Scientist: What is the target, and where does the binder sit?

Colleague: It is TsaE, a tRNA threonylcarbamoyladenosine biosynthesis protein from Lactobacillales. The site spans loops, a strand and a helix, mixing hydrophobic and charged side chains.

Scientist: The target sequence is: MEFQVSNAEQTQALAQKLATYLKPQDLILLDGDLGAGKTTFTKGLAKGLGIKKNVKSPTFTLIREYHEGRLPLYHMDVYRLEDTGGADLGLEEYFDGEGVSVVEWSQFVADELPAQYLVVKLLKDETDDDKRTLVFEPHGAHYEQLIANL

The starting minibinder, 73 residues long, is: SRKEIERIRRHYARRLEIAFKILRDLLAELRRAGASEDEIEELLEEFEEQKEELHELFAARLERAEERLRREQ

Colleague: The structures here are computed rather than measured, so every effect on binding is a prediction too.

Scientist: Would L57S, in the binder's second helix, tighten or loosen the grip on the target?

Colleague: Tighten it, the predictions say. Leucine rests against target E65, whereas serine hydrogen-bonds to it, and a hydroxyl probably suits that carboxylate better. Binder E49 also gains a salt bridge to target R64. This becomes the parent, the best design so far, on which the next change is made.

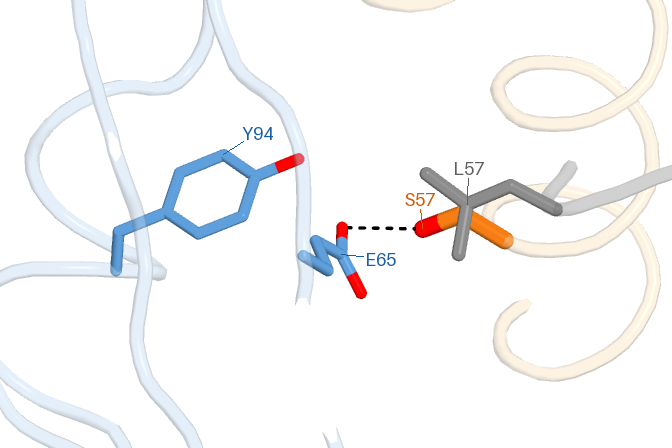
L57S with target E65 and Y94, the old side chain in gray, the new in orange and target residues in blue. In every panel, a dashed line is a polar contact in that particular model; the discussion ignores those that don't recur across predictions.

Scientist: Categorise R15T/L26Y/E29L, in the first helix: affinity-enhancing, affinity-reducing or affinity-neutral.

Colleague: Strongly affinity-reducing, as modelled, so the parent stays. Binder R15 hydrogen-bonds to the target's T61 backbone and Y94 while lying against I63 and L89; the short threonine only grazes the surface. Binder L29 loses the salt bridge to target R80, while Y26 keeps leucine's partners. The lost polar links are plausible causes, but this round cannot separate them.

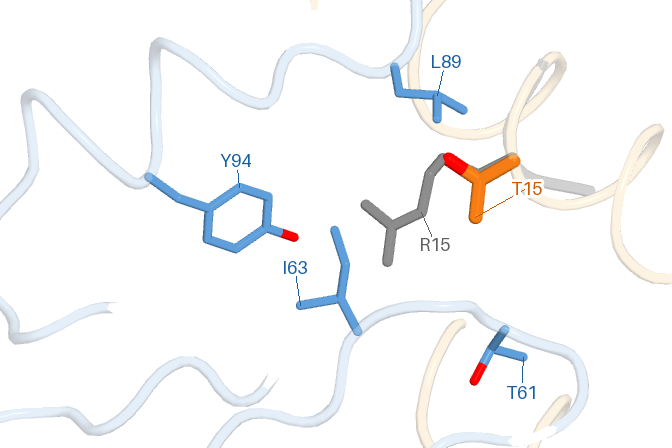
R15T with target T61, I63, L89 and Y94.

Scientist: Real talk, is H11I in the first helix bad news for binding?

Colleague: No, the prediction is neutral, and the change is not kept. Isoleucine retains histidine's contacts with target L89 and G90, but not D88. Binder R7 gains a salt bridge to target E92 while binder R14 loses packing, so gains and losses may cancel.

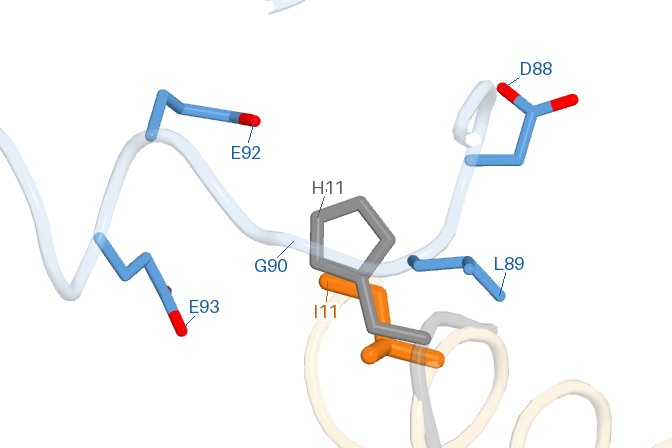
H11I with target D88, L89, G90, E92 and E93.

Scientist: Would Q50E, in the second helix, tighten or loosen the grip?

Colleague: It is predicted to tighten it, and joins the parent. Glutamine already hydrogen-bonds to the target loop, and glutamate keeps the bonds to the backbone of T59, F60 and T61 and to the T61 side chain. A charged acceptor may hold those donors more firmly, especially with the target's positive R64 nearby.

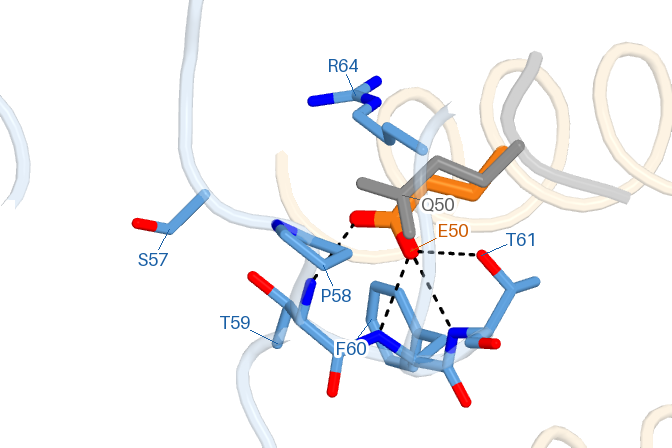
Q50E with target S57, P58, T59, F60, T61 and R64.

Scientist: How would you categorise E50M at that same position?

Colleague: Affinity-reducing by a large predicted margin, so E50 stays. Methionine still touches target F60 and T61 but makes none of glutamate's hydrogen bonds. It probably covers the loop's polar groups without satisfying them.

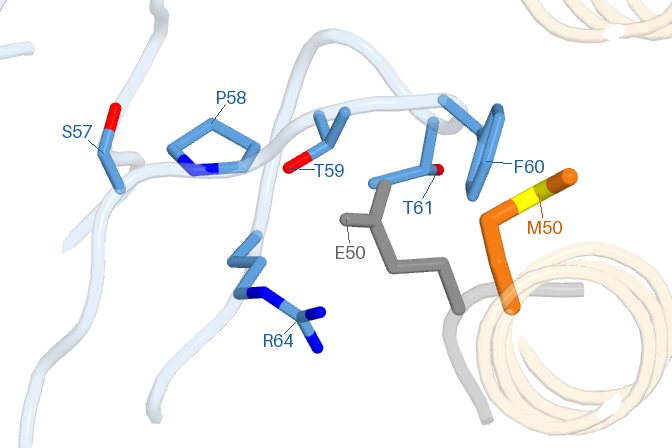
E50M with target S57, P58, T59, F60, T61 and R64.

Scientist: Is L43I, in the second helix, bad news?

Colleague: No, it's neutral news in the model, and the parent keeps leucine. Both isomers lie against target F60, which suggests that the ring accepts either hydrophobic shape here.

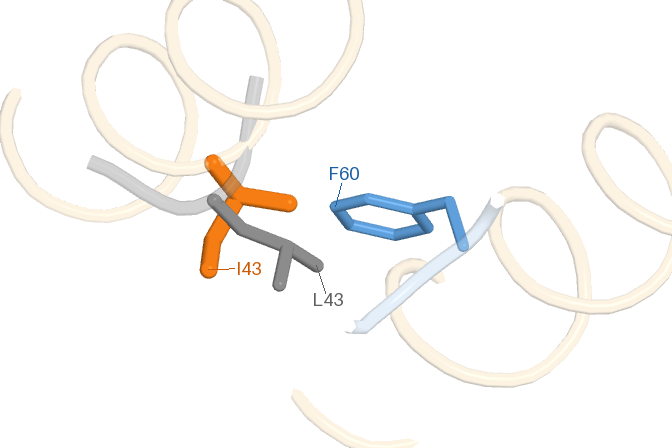
L43I with target F60.

Scientist: Would R14N, in the first helix, tighten or loosen the hold?

Colleague: Neither, likely, going by the prediction, so it is set aside. Arginine leans on target D88 without a salt bridge, and asparagine hardly reaches it. That contact seems to contribute little, though small shifts elsewhere may compensate.

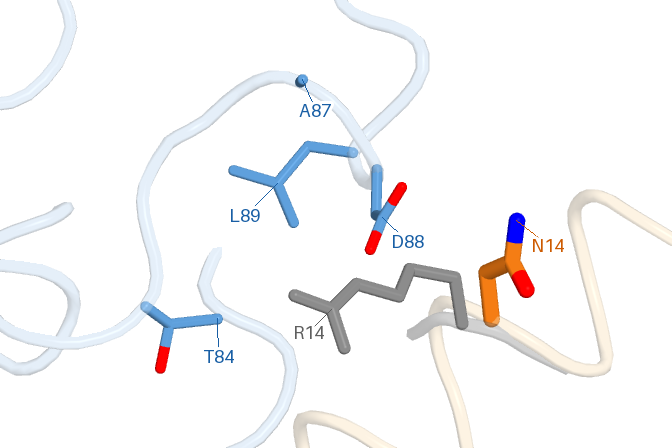
R14N with target T84, A87, D88 and L89.

Scientist: Categorise R61K, in the second helix.

Colleague: Affinity-neutral, as computed, and R61 remains. Arginine forms salt bridges with target E65 and E93 and a hydrogen bond with Y94. Lysine keeps the E65 and Y94 links, so its positive charge may do most of the same job.

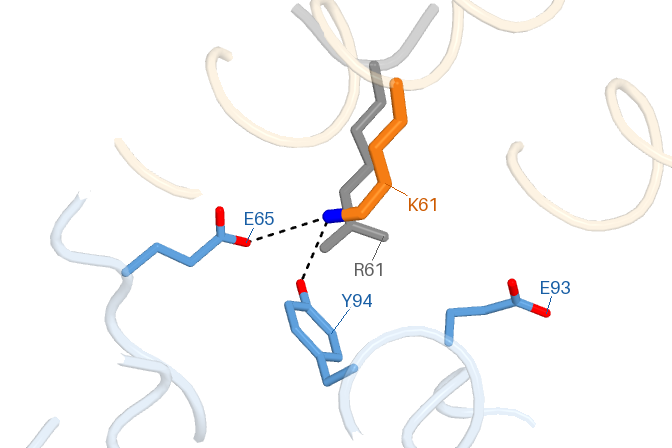
R61K with target E65, E93 and Y94.

Scientist: Real talk, is H11I/I22T/K51R, spanning both helices, bad news for binding?

Colleague: No, good news: predicted binding rises, and all three changes enter the parent. Binder I11 stays against target L89 and G90 but gives up histidine's hydrogen bond to E93, and binder R7 again gains a salt bridge to target E92. Binder T22 touches target F60 and R80 as isoleucine does, while R51, like lysine, only brushes target T61. H11I alone is neutral on an earlier parent, and the contacts don't explain why the combination helps.

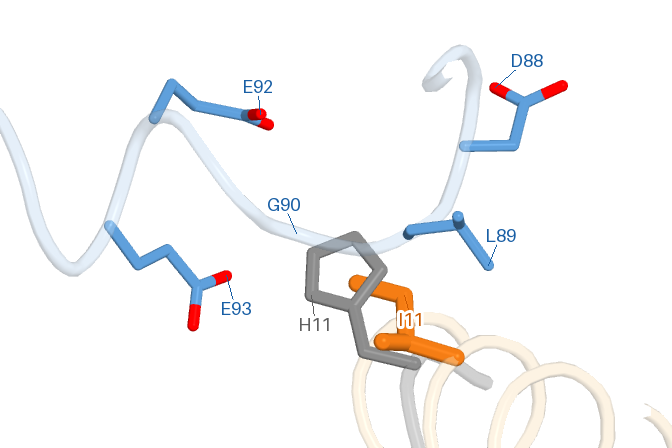
H11I with target D88, L89, G90, E92 and E93.

Scientist: On this parent, would R61K tighten or loosen the grip?

Colleague: Neither is expected, so arginine stays. This time lysine keeps target E93 and Y94 and lets go of E65. Pairing with either glutamate appears to be enough.

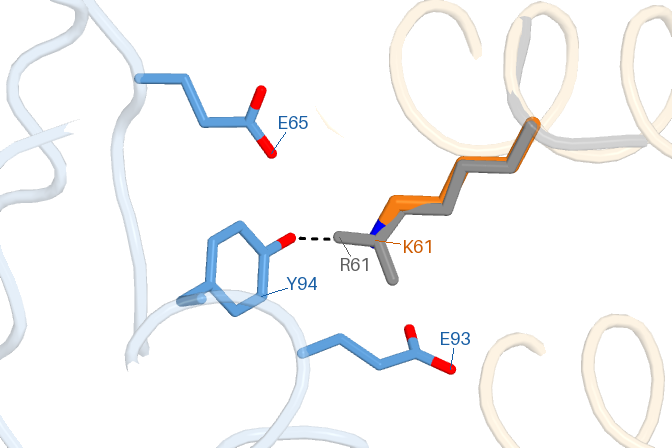
R61K with target E65, E93 and Y94.

Scientist: Which category fits I18V/E50L/R61N?

Colleague: Sharply affinity-reducing in the predictions, and the parent stands. Binder L50 loses the hydrogen bonds to the target loop and the salt bridge to target R64. Binder N61 has no lasting contact, and V18, in the first helix, trades target L89 for L81. The E50M round makes position 50 a likely culprit, though the others may add to the damage.

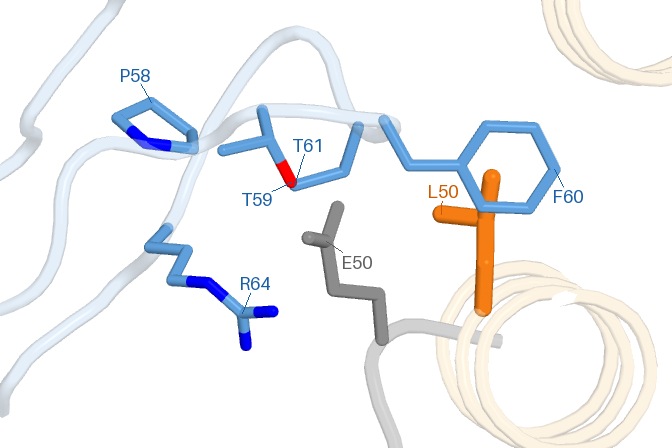
E50L with target P58, T59, F60, T61 and R64.

Scientist: Is A60V, in the second helix, bad news for binding?

Colleague: No, computed binding is about the same, and alanine stays. Neither side chain makes a persistent contact with the target, so the extra bulk presumably has nothing to grip.

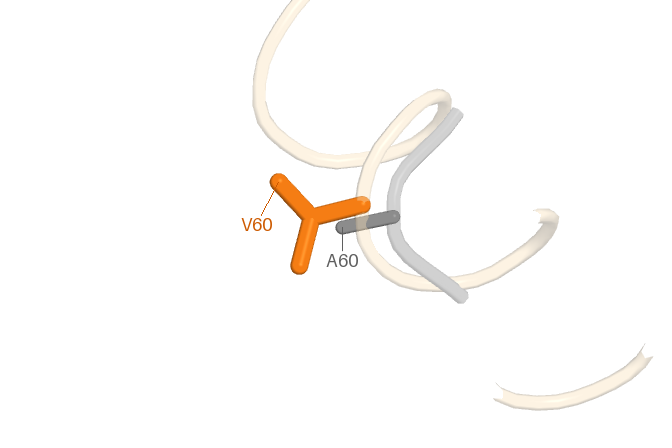
A60V, with no target residue close enough to be drawn.

Scientist: Would R15A/R51E/L54Y tighten or loosen the grip?

Colleague: Loosen it greatly, by prediction, so none is kept. Alanine loses binder R15's hydrogen bonds to the target's T61 backbone and Y94, along with its packing against I63. In the second helix, position 51 still only skims target T61, and Y54 touches it as leucine does. Both rounds that remove R15 fare badly, which points to that arginine, although neither changes it alone.

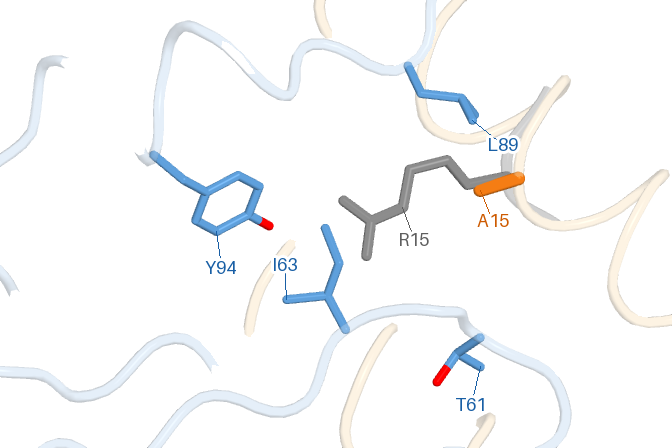
R15A with target T61, I63, L89 and Y94.

Scientist: Categorise R32A/D38E/F58Y, spread over both helices.

Colleague: Affinity-neutral in the model, leaving the parent as it is. Binder positions 32 and 38 have no stable target contact before or after. Binder Y58 just reaches target L89, E93 and Y94, apparently too lightly to matter.

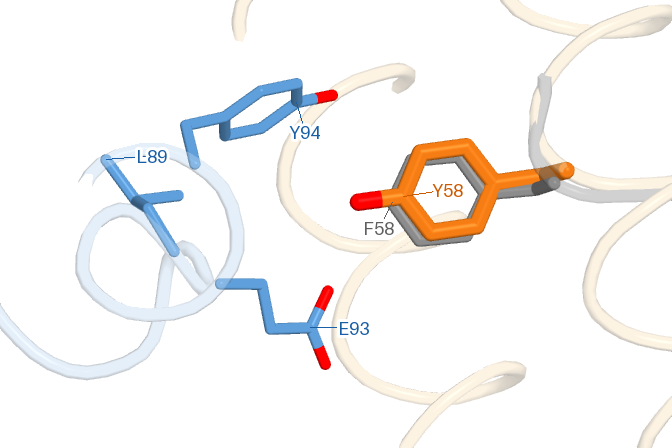
F58Y with target L89, E93 and Y94.

Scientist: Frankly, is K21S in the first helix bad news?

Colleague: No, the expected effect is neutral, and lysine remains. Neither residue engages the target steadily, so dropping this charge probably costs the interface nothing.

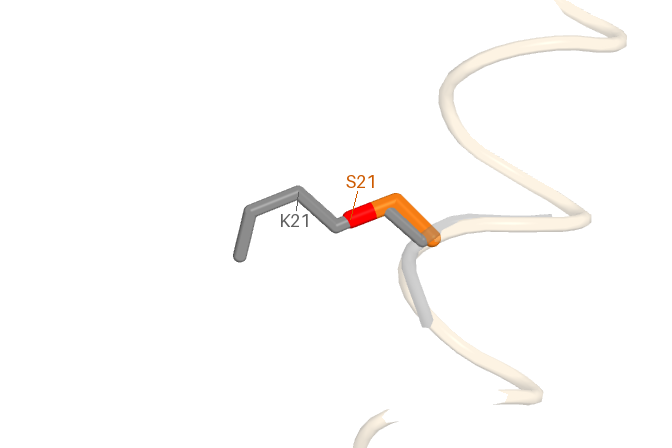
K21S, with no target residue near enough to show.

Scientist: Would L26I, in the first helix, tighten or loosen the hold?

Colleague: Neither, as far as the prediction goes, so leucine stays. Isoleucine keeps the contact with target F60 and adds one with R80, but this looks like an even exchange between similar hydrophobic side chains.

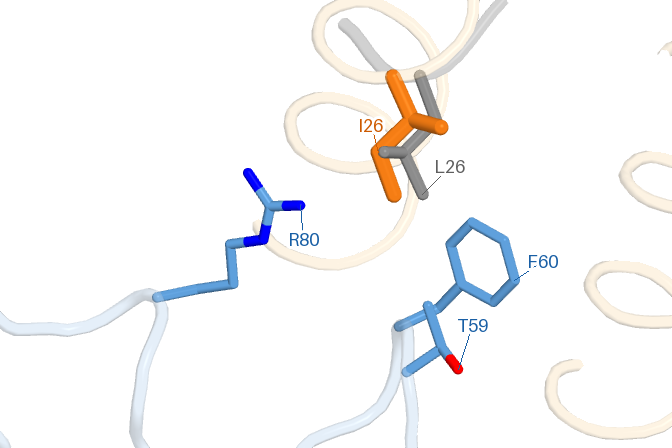
L26I with target T59, F60 and R80.

Scientist: Which design comes out best overall?

Colleague: The one carrying H11I/I22T/Q50E/K51R/L57S. It is predicted to bind far better than the start, with a confidently modelled interface. Its sequence is: SRKEIERIRRIYARRLEIAFKTLRDLLAELRRAGASEDEIEELLEEFEEEREELHESFAARLERAEERLRREQ

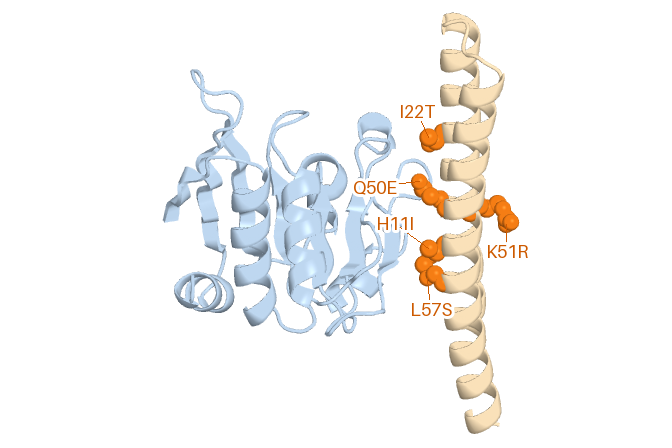
The whole final complex, with the target pale blue, the binder pale orange and side chains that differ from the start as orange spheres.

Scientist: So what does this target want from a binder?

Colleague: The predictions favor glutamate at binder position 50, accepting hydrogen bonds from the target's T59 to T61 loop and pairing with R64. They also favor serine over leucine at binder position 57, facing target E65. Single changes support both. Arginine at 15, reaching target T61 and Y94, looks important too, though that evidence comes from combined changes, and binder I11, T22 and R51 are favored only as a set.

Around these, the models place the binder's hydrophobic A19, L23, L26, L43 and F47 against target F60, with isoleucine tolerated at 26 or 43. Charges are matched: binder R7 meets target E92 and E93, binder E49 and E53 meet target R64, and either arginine or lysine at 61 serves target E65 or E93.

The predictions argue against a hydrophobic residue at 50 and, less directly, a short one at 15, and they show little to gain from the changes tried outside the interface.